Mutations in a nanobody designed against an SRPBCC family protein

The target is an SRPBCC family protein from Amycolatopsis, with the sequence: MTWDKTSTRTLAVDPAALWDVLADVENWPRWDPDVARVELHGPITAGSTGFLYPSGGFRGSVHAKIAKDFTFTAWRPGHEFTLRQPVPLGRMDLRLSVAAVPGGAELTQRVVLDTPLRAVMVRIIGADIVANFGRKCDALTRLATANAT

The starting nanobody, numbered sequentially rather than by an antibody scheme, is: QVQLVESGGGLVQAGGSLRLSCAASGRTSSTSIMGWFRQAQGKEREFVATIIVRDDETYYTNSVKGRFTISRDDATNTVYLQMNSLKPEDTAIYYCAAFVFYLYGGRLVSTDETYWGQGTQVTVSS

Co-folded model of the target and the binder:
């Protein structure tokens, strides 16, 4: 059972500058409102892992217990990555892709929830990821524009 | 650690009703979703119903909608499955499940803790 949602927007930015912002994984909090910190377990390539620390909420817990494990199941510099995180009885894949188009860059976000509990997980996390796409695009546009100048 | 104990299974005629119970104990304050799964002989375990602990929102597989109702008693940490209009194809071992994860700013933080009960047999005769 899967839930699969794709969102696409054209950003008036240089595609390479956009990719540089996306590839700067430890600075994702600058554009993703749901990420407080990212901790990489080495150089980035397909198969690389890390911890993602969400913003807000509970304080004072052990960092490893509040972090979400993730794996890059795909990493194609200049083009796309796929981030995999476990969810109950399954997984969530988040893919971000950059394509050059007339006037700038096309950003595509694909979210896949593969679990028998997908209706619940959409309510808990999937809907927010989709709803926040516009805010992410606005922040990414500002950051990619600043880096180009 | 969460321990889950199911009860209420048994033999019932088609069209009848049963109420399953699942008592949860241990570190239950971290449980975010509870639910019921079932496994018929020769088949894989399948989703039946879930309830979100925080707000009691419920979800069902299509084949049981309108016939089964999941509910929860917060005071006793017990989840129920009311099964009405039972059919022979509902015959299975029914398992209670608890999915433990932490919400931090509305987001999941840990997903590796899933607990299962021992199962209770439900047999629906023609």
């Amino acid at each position: 059972m899967t839930w699969d949602k794709t969102s696409t927007r054209t950003l008036a930015v240089d595609p390479a500058a956009l990719w540089d912002v996306l590839a700067d994984v430890e600075n994702w909090p600058r554009w993703d409102p749901d990420v407080a910190r990212v901790e990489l377990h080495g150089p980035i390539t397909a198969g690389s892992t890390g911890f993602l620390y969400p913003s807000g909420g509970f304080r004072g817990s052990v960092h490893a217990k509040i972090a979400k494990d993730f794996t890059f199941t795909a990493w194609r510099p200049g083009h796309e990555f796929t981030l995999r995180q476990p969810v109950p009885l399954g997984r969530m894949d988040l893919r971000l892709s950059v394509a050059a188009v007339p006037g700038g860059a096309e950003l595509t976000q694909r979210v896949v929830l593969d679990t028998p509990l997908r209706a619940v997980m959409v309510r808990i996390i999937g809907a927010d990821i989709v709803a926040n796409f516009g805010r992410k695009c606005d922040a990414l546009t500002r950051l990619a524009t600043a880096n180009a100048t | 650690q969460v321990q889950l104990v199911e009860s209420g299974g048994g033999l019932v005629q088609a069209g009848g009703s049963l109420r399953l119970s699942c008592a949860a104990s241990g570190r239950t304050s971290s449980t975010s979703i509870m639910g019921w799964f079932r496994q018929a002989q020769g088949k894989e375990r399948e989703f039946v119903a879930t309830i979100i602990v925080r707000d009691d929102e419920t979800y069902y597989t299509n084949s049981v909608k309108g016939r089964f109702t999941i509910s929860r008693d917060d005071a006793t940490n017990t989840v129920y499955l009311q099964m009405n209009s039972l059919k022979p194809e509902d015959t299975a071992i029914y398992y209670c499940a608890a999915f433990v994860f932490y919400l931090y700013g509305g987001r999941l933080v840990s997903t590796d803790e899933t607990y299962w009960g021992q199962g209770t047999q439900v047999t629906v005769s023609s």

All structures and binding effects described here are computed, not measured.

The first step mutates the binder's CDR3 phenylalanine 101 to methionine, and predicted affinity is essentially unchanged. The side chain keeps target Ile124 and trades Pro88 for Met121, so one hydrophobic contact may offset the other. The starting design remains the running best.

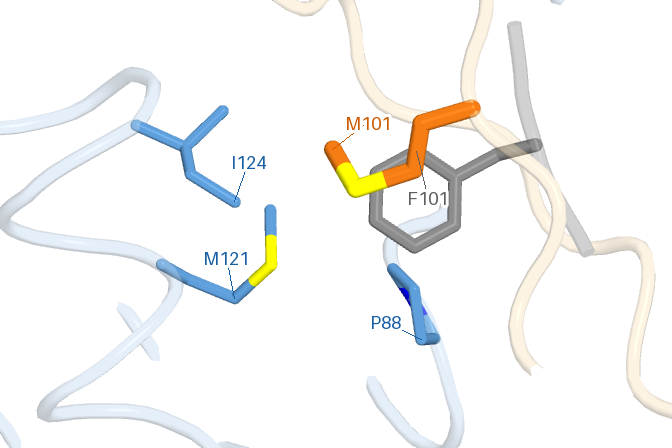
Phenylalanine 101 to methionine beside Pro88, Met121 and Ile124, with the old side chain gray, the new one orange and target residues blue. Only one of the repeated predictions is pictured each time, with dashes for its possible hydrogen bonds; the description keeps to bonds found in a majority of the models.

Step 2 changes leucine 103 to phenylalanine, glycine 105 to asparagine and arginine 107 to leucine, all in CDR3. The variant comes out behind in the prediction. Phe103 reaches target Ile124 and Asn105 hydrogen-bonds to target Asp34, but these gains may not repay the loss of Arg107's salt bridge to that aspartate.

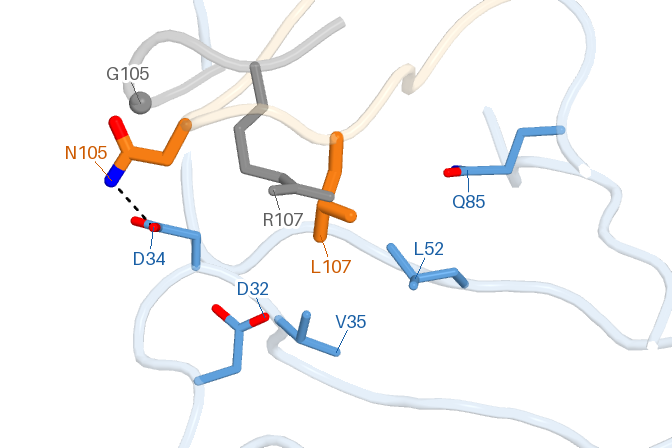
Arginine 107 to leucine and glycine 105 to asparagine near target Asp34 and Gln85, with the old binder overlaid on the new pose.

Step 3 combines phenylalanine 99 to valine, glycine 105 to glutamate and threonine 111 to tyrosine, and predicted affinity falls. The pose shifts, and Tyr111 hydrogen-bonds to the target backbone at Pro86 and Val87. However, the small Val99 retains only Pro88 of the target's Pro88, Leu89 and Leu117 patch, a plausible cost.

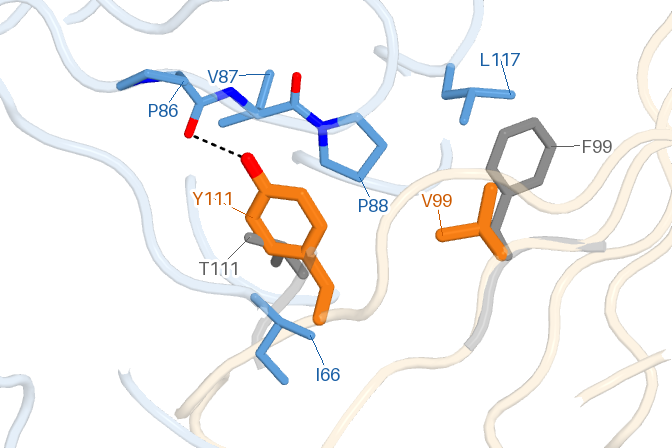
Threonine 111 to tyrosine and phenylalanine 99 to valine near target Pro86, Val87, Pro88 and Leu117, with the old binder overlaid on the new pose.

Isoleucine 52 to valine in CDR2 and aspartate 112 to glutamate in CDR3 make up step 4, which comes out about level in the prediction and is not kept. In a shifted pose, Val52 largely withdraws from target Val120 and Arg123, while the longer Glu112 reaches target Val87 and Pro88, perhaps compensating.

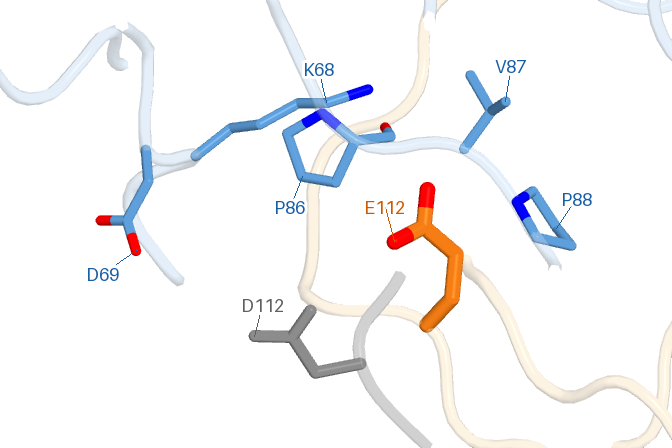
Aspartate 112 to glutamate near target Pro86, Val87 and Pro88.

Step 5 mutates aspartate 55 to serine, tyrosine 59 to leucine, phenylalanine 101 to leucine and valine 109 to threonine. Predicted affinity falls sharply. The original residues supply a salt bridge to target Arg123 and several hydrophobic contacts, but the variant cannot be placed reliably, so no individual cause can be identified.

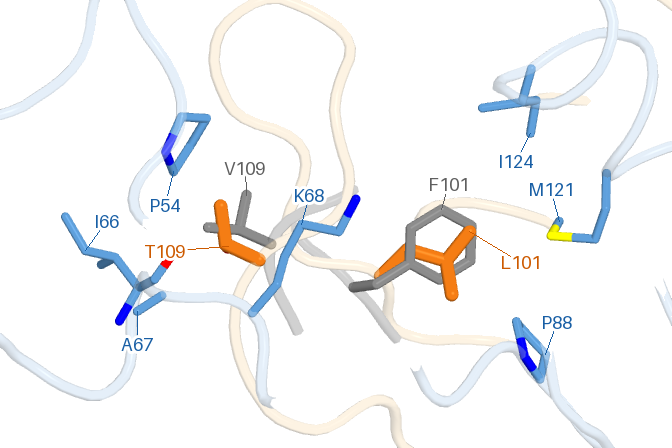
Valine 109 to threonine and phenylalanine 101 to leucine near target Pro54, Ile66, Pro88 and Ile124.

In step 6, aspartate 112 to proline is predicted to improve binding, giving a new running best. Where the aspartate only grazes target Pro86, the proline lies against Pro86, Val87 and Pro88. A nonpolar ring probably suits this hydrophobic loop better than a charge, and may also stiffen CDR3.

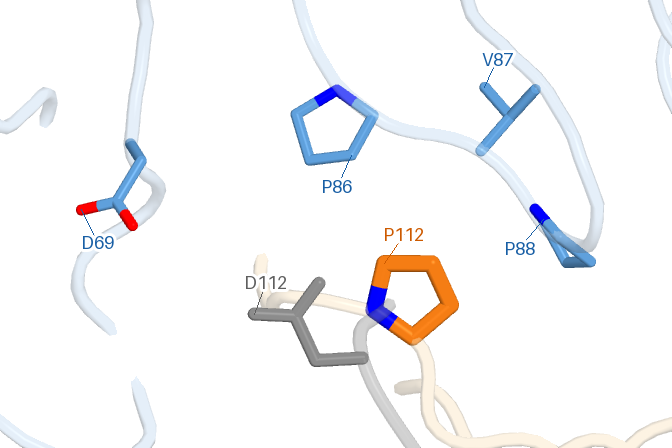
Aspartate 112 to proline beside target Pro86, Val87 and Pro88.

Step 7 pairs phenylalanine 99 to methionine with proline 112 to valine and comes out far behind in the prediction. Both replacements are hydrophobic, yet Met99 loses target Leu89 and Val112 loses target Pro86, suggesting that shape matters too.

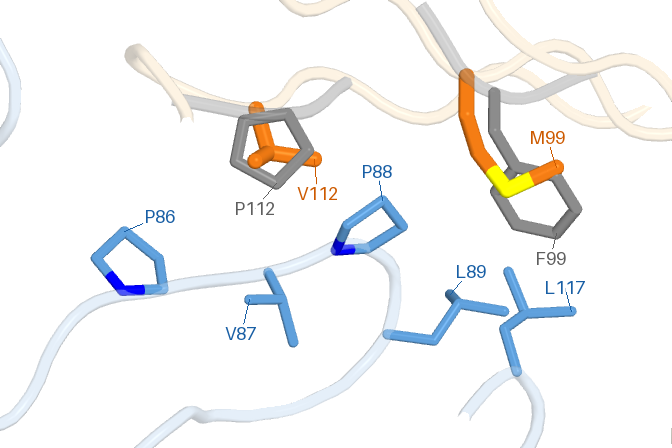
Proline 112 to valine and phenylalanine 99 to methionine near target Pro86, Pro88, Leu89 and Leu117.

With serine 30 to asparagine in CDR1 and serine 110 to proline in CDR3, predicted affinity rises in step 8, and both join the running best. Position 30 makes no stable contact in either form. The pose shifts, and Pro110 nestles against target Pro88, Met121 and Ile125, whereas the serine only skirts the region around Lys68. This packing is the likelier explanation, although the mutations are not separated.

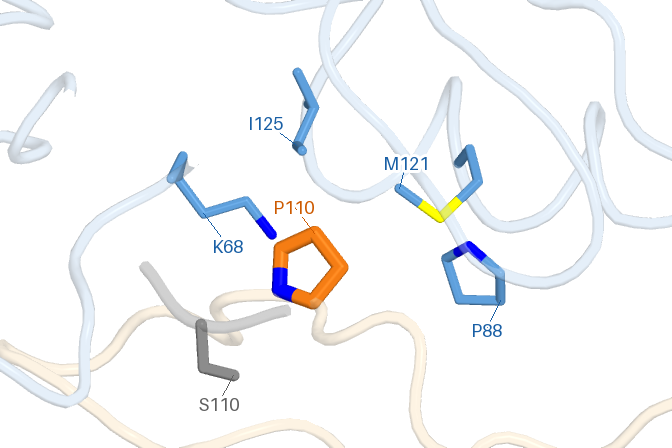
Serine 110 to proline near target Pro88, Met121 and Ile125, with the old binder overlaid on the new pose.

Step 9, phenylalanine 99 to leucine alone, is predicted to impair binding severely. Leucine keeps target Pro88 and Leu117 but misses Leu89, as valine and methionine do. The broad aromatic ring appears necessary to span this patch.

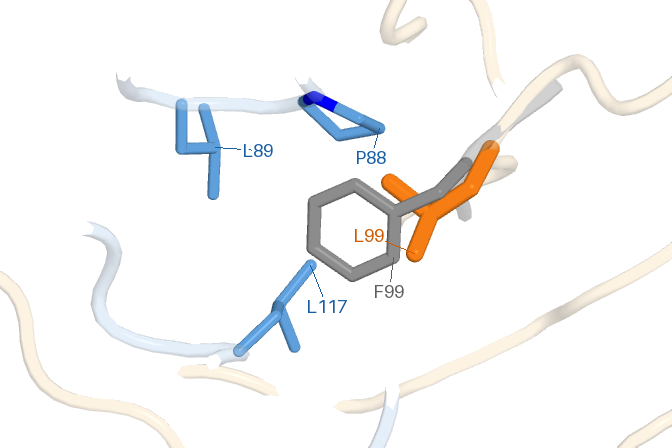
Phenylalanine 99 to leucine beside target Pro88, Leu89 and Leu117.

Step 10 changes arginine 107 to tyrosine, proline 110 to serine and proline 112 to asparagine. Predicted affinity is lower, and the pose moves. Tyr107 rests on target Asp34 but lacks the arginine's hydrogen bond to the target's Ser55 backbone. Ser110 abandons the proline's hydrophobic site for target Ala67 and Lys68. Either loss could matter, whereas position 112 has no lasting contact before or after this step.

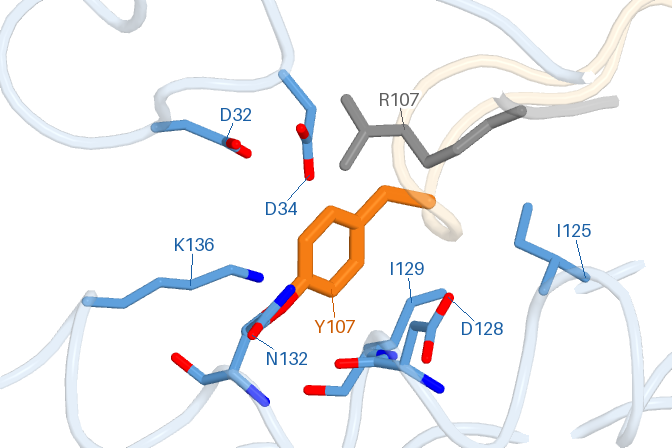
Arginine 107 to tyrosine near target Asp32, Asp34 and Ile125, with the old binder overlaid on the new pose.

Glutamate 57 to glutamine, phenylalanine 99 to glycine and valine 109 to isoleucine leave step 11 far behind in the prediction. No reliable pose emerges. Removing the Phe99 ring is a likely cause, though the charge that pairs with target Arg123 also disappears.

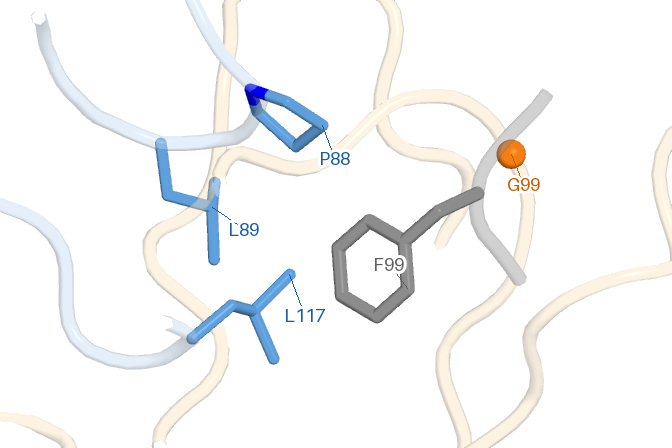
Phenylalanine 99 to glycine near target Pro88, Leu89 and Leu117, with the variant overlaid on the earlier pose.

Step 12 mutates CDR2 tyrosine 59 to leucine by itself, and predicted affinity drops steeply. Leucine keeps target Val120 but loses Ala119, and the binder's Ile52 also loses Val120. The larger ring probably helps seat CDR2 against this target helix.

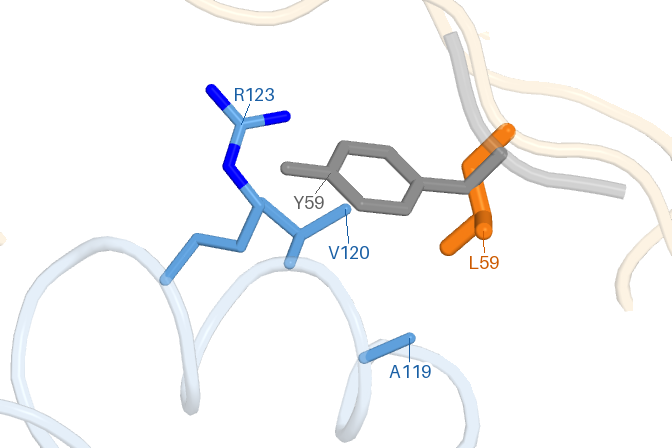
Tyrosine 59 to leucine beside target Ala119, Val120 and Arg123.

Step 13 combines isoleucine 33 to leucine, aspartate 56 to glycine and phenylalanine 101 to methionine. It comes out ahead in the prediction and becomes the running best. In CDR1, Leu33 adds target Leu117 to the existing Val120 contact. Met101 keeps target Met121 and Ile124 but gives up Pro88, and position 56 stays off the target. Since methionine makes little difference in step 1, Leu33 is a plausible contributor, but it is not tested alone.

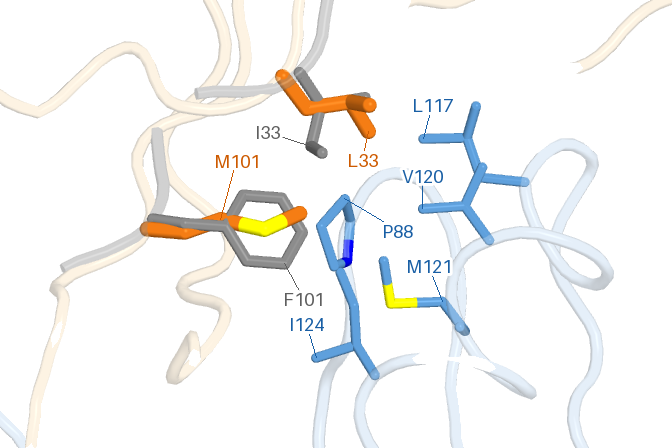
Phenylalanine 101 to methionine and isoleucine 33 to leucine near target Leu117, Val120, Met121 and Ile124.

In step 14, CDR3 tyrosine 102 to aspartate is predicted to impair binding. The aspartate forms a salt bridge with target Lys68, but that apparently does not replace the ring's packing against target Lys65 and Ile66.

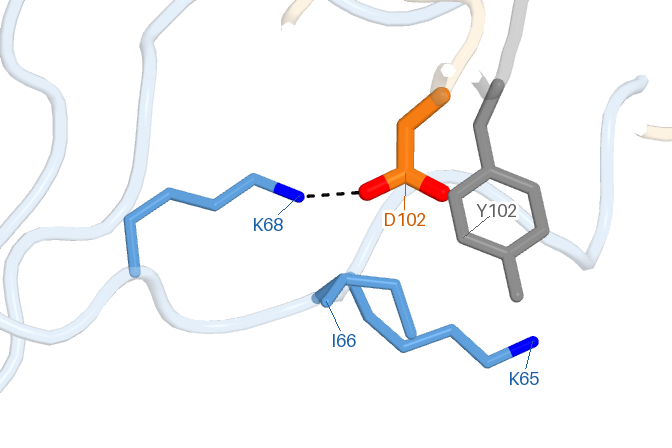
Tyrosine 102 to aspartate near target Lys65, Ile66 and Lys68.

Step 15 mutates serine 32 to glycine, valine 100 to isoleucine, tyrosine 104 to glycine and valine 109 to isoleucine. Predicted affinity is higher, and all are carried into the running best. Positions 32 and 100 have no stable target contact either way. Gly104 surrenders the tyrosine's extensive packing and its hydrogen bonds to the target backbone at Gly57 and Ser61. Meanwhile, Ile109 extends from target Pro54 to Phe58 and Ile66, and the binder's Tyr102 gains target Val62. This repacking may outweigh the loss, but no single mutation can be credited.

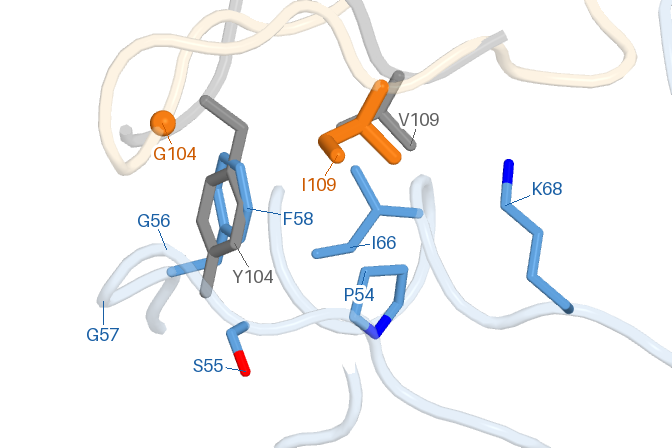
Tyrosine 104 to glycine and valine 109 to isoleucine near target Pro54, Gly56, Phe58 and Ile66.

Isoleucine 52 to leucine and tyrosine 102 to glutamate, in step 16, are predicted to impair binding greatly. Leu52 keeps target Val120 but exchanges Ile124 for Arg123. Glu102 retains target Ile66 while losing Phe58, Val62 and Lys65, again suggesting that an acid is a poor substitute for the ring.

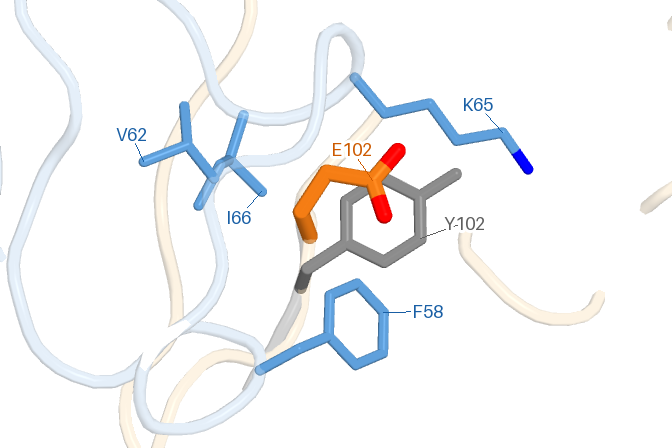
Tyrosine 102 to glutamate near target Phe58, Val62, Lys65 and Ile66.

Step 17 changes methionine 101 to phenylalanine and arginine 107 to tyrosine, and predicted affinity is much lower. The pose shifts, Phe101 regains target Pro88, and Tyr107 hydrogen-bonds to target Asp32 and reaches Met92, Ile125 and Ile129. The likely cost is the loss of the arginine's salt bridge to target Asp34 and its hydrogen bond to the Ser55 backbone, along with reduced packing by the binder's Tyr102 and Leu108.

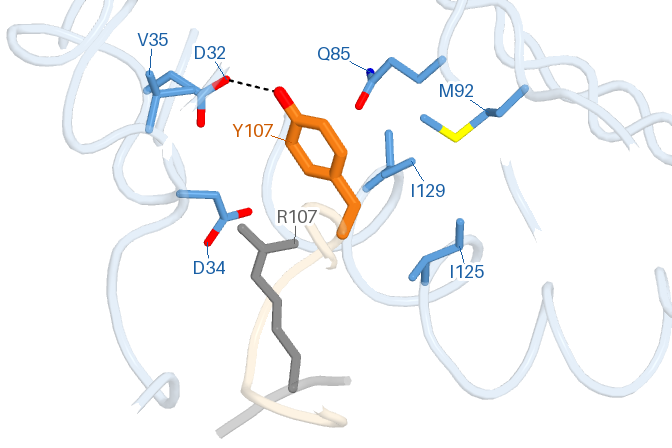
Arginine 107 to tyrosine near target Asp32, Asp34, Met92 and Ile129, with the old binder overlaid on the new pose.

The best design overall is that of step 15, which carries the mutations of steps 6, 8, 13 and 15. It has a confidently modelled interface and far higher predicted affinity than the start. Its sequence is: QVQLVESGGGLVQAGGSLRLSCAASGRTSNTGLMGWFRQAQGKEREFVATIIVRDGETYYTNSVKGRFTISRDDATNTVYLQMNSLKPEDTAIYYCAAFIMYLGGGRLIPTPETYWGQGTQVTVSS

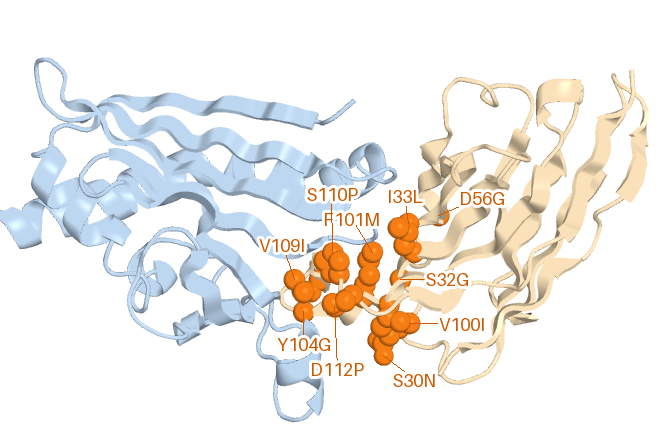
The final complex, with the target pale blue, the binder pale orange and side chains that differ from the start shown as orange spheres.

The predictions favor a binder that covers the target's hydrophobic patches with well-fitted side chains. The clearest preferences are for aromatic rings: Phe99 across target Pro88, Leu89 and Leu117, Tyr59 on the helix at Ala119 and Val120, and Tyr102 against Phe58, Val62, Lys65 and Ile66. Around them, the binder's Leu33, Ile52, Met101, Leu108 and Pro110 cover the target helix from Val120 to Ile125, Ile109 meets target Pro54, Phe58 and Ile66, and framework Phe37, Phe47 and Trp116 cover target Leu89 and Leu117. Proline is also favored at 112, although its direct contacts do not persist.

The predictions also favor retaining the binder's Arg107 opposite target Asp34, and its Asp55 and Glu57 opposite target Arg123, though these are replaced only alongside other mutations. They argue against non-aromatic residues at 99, leucine at 59 and acids at 102, even where a new salt bridge forms.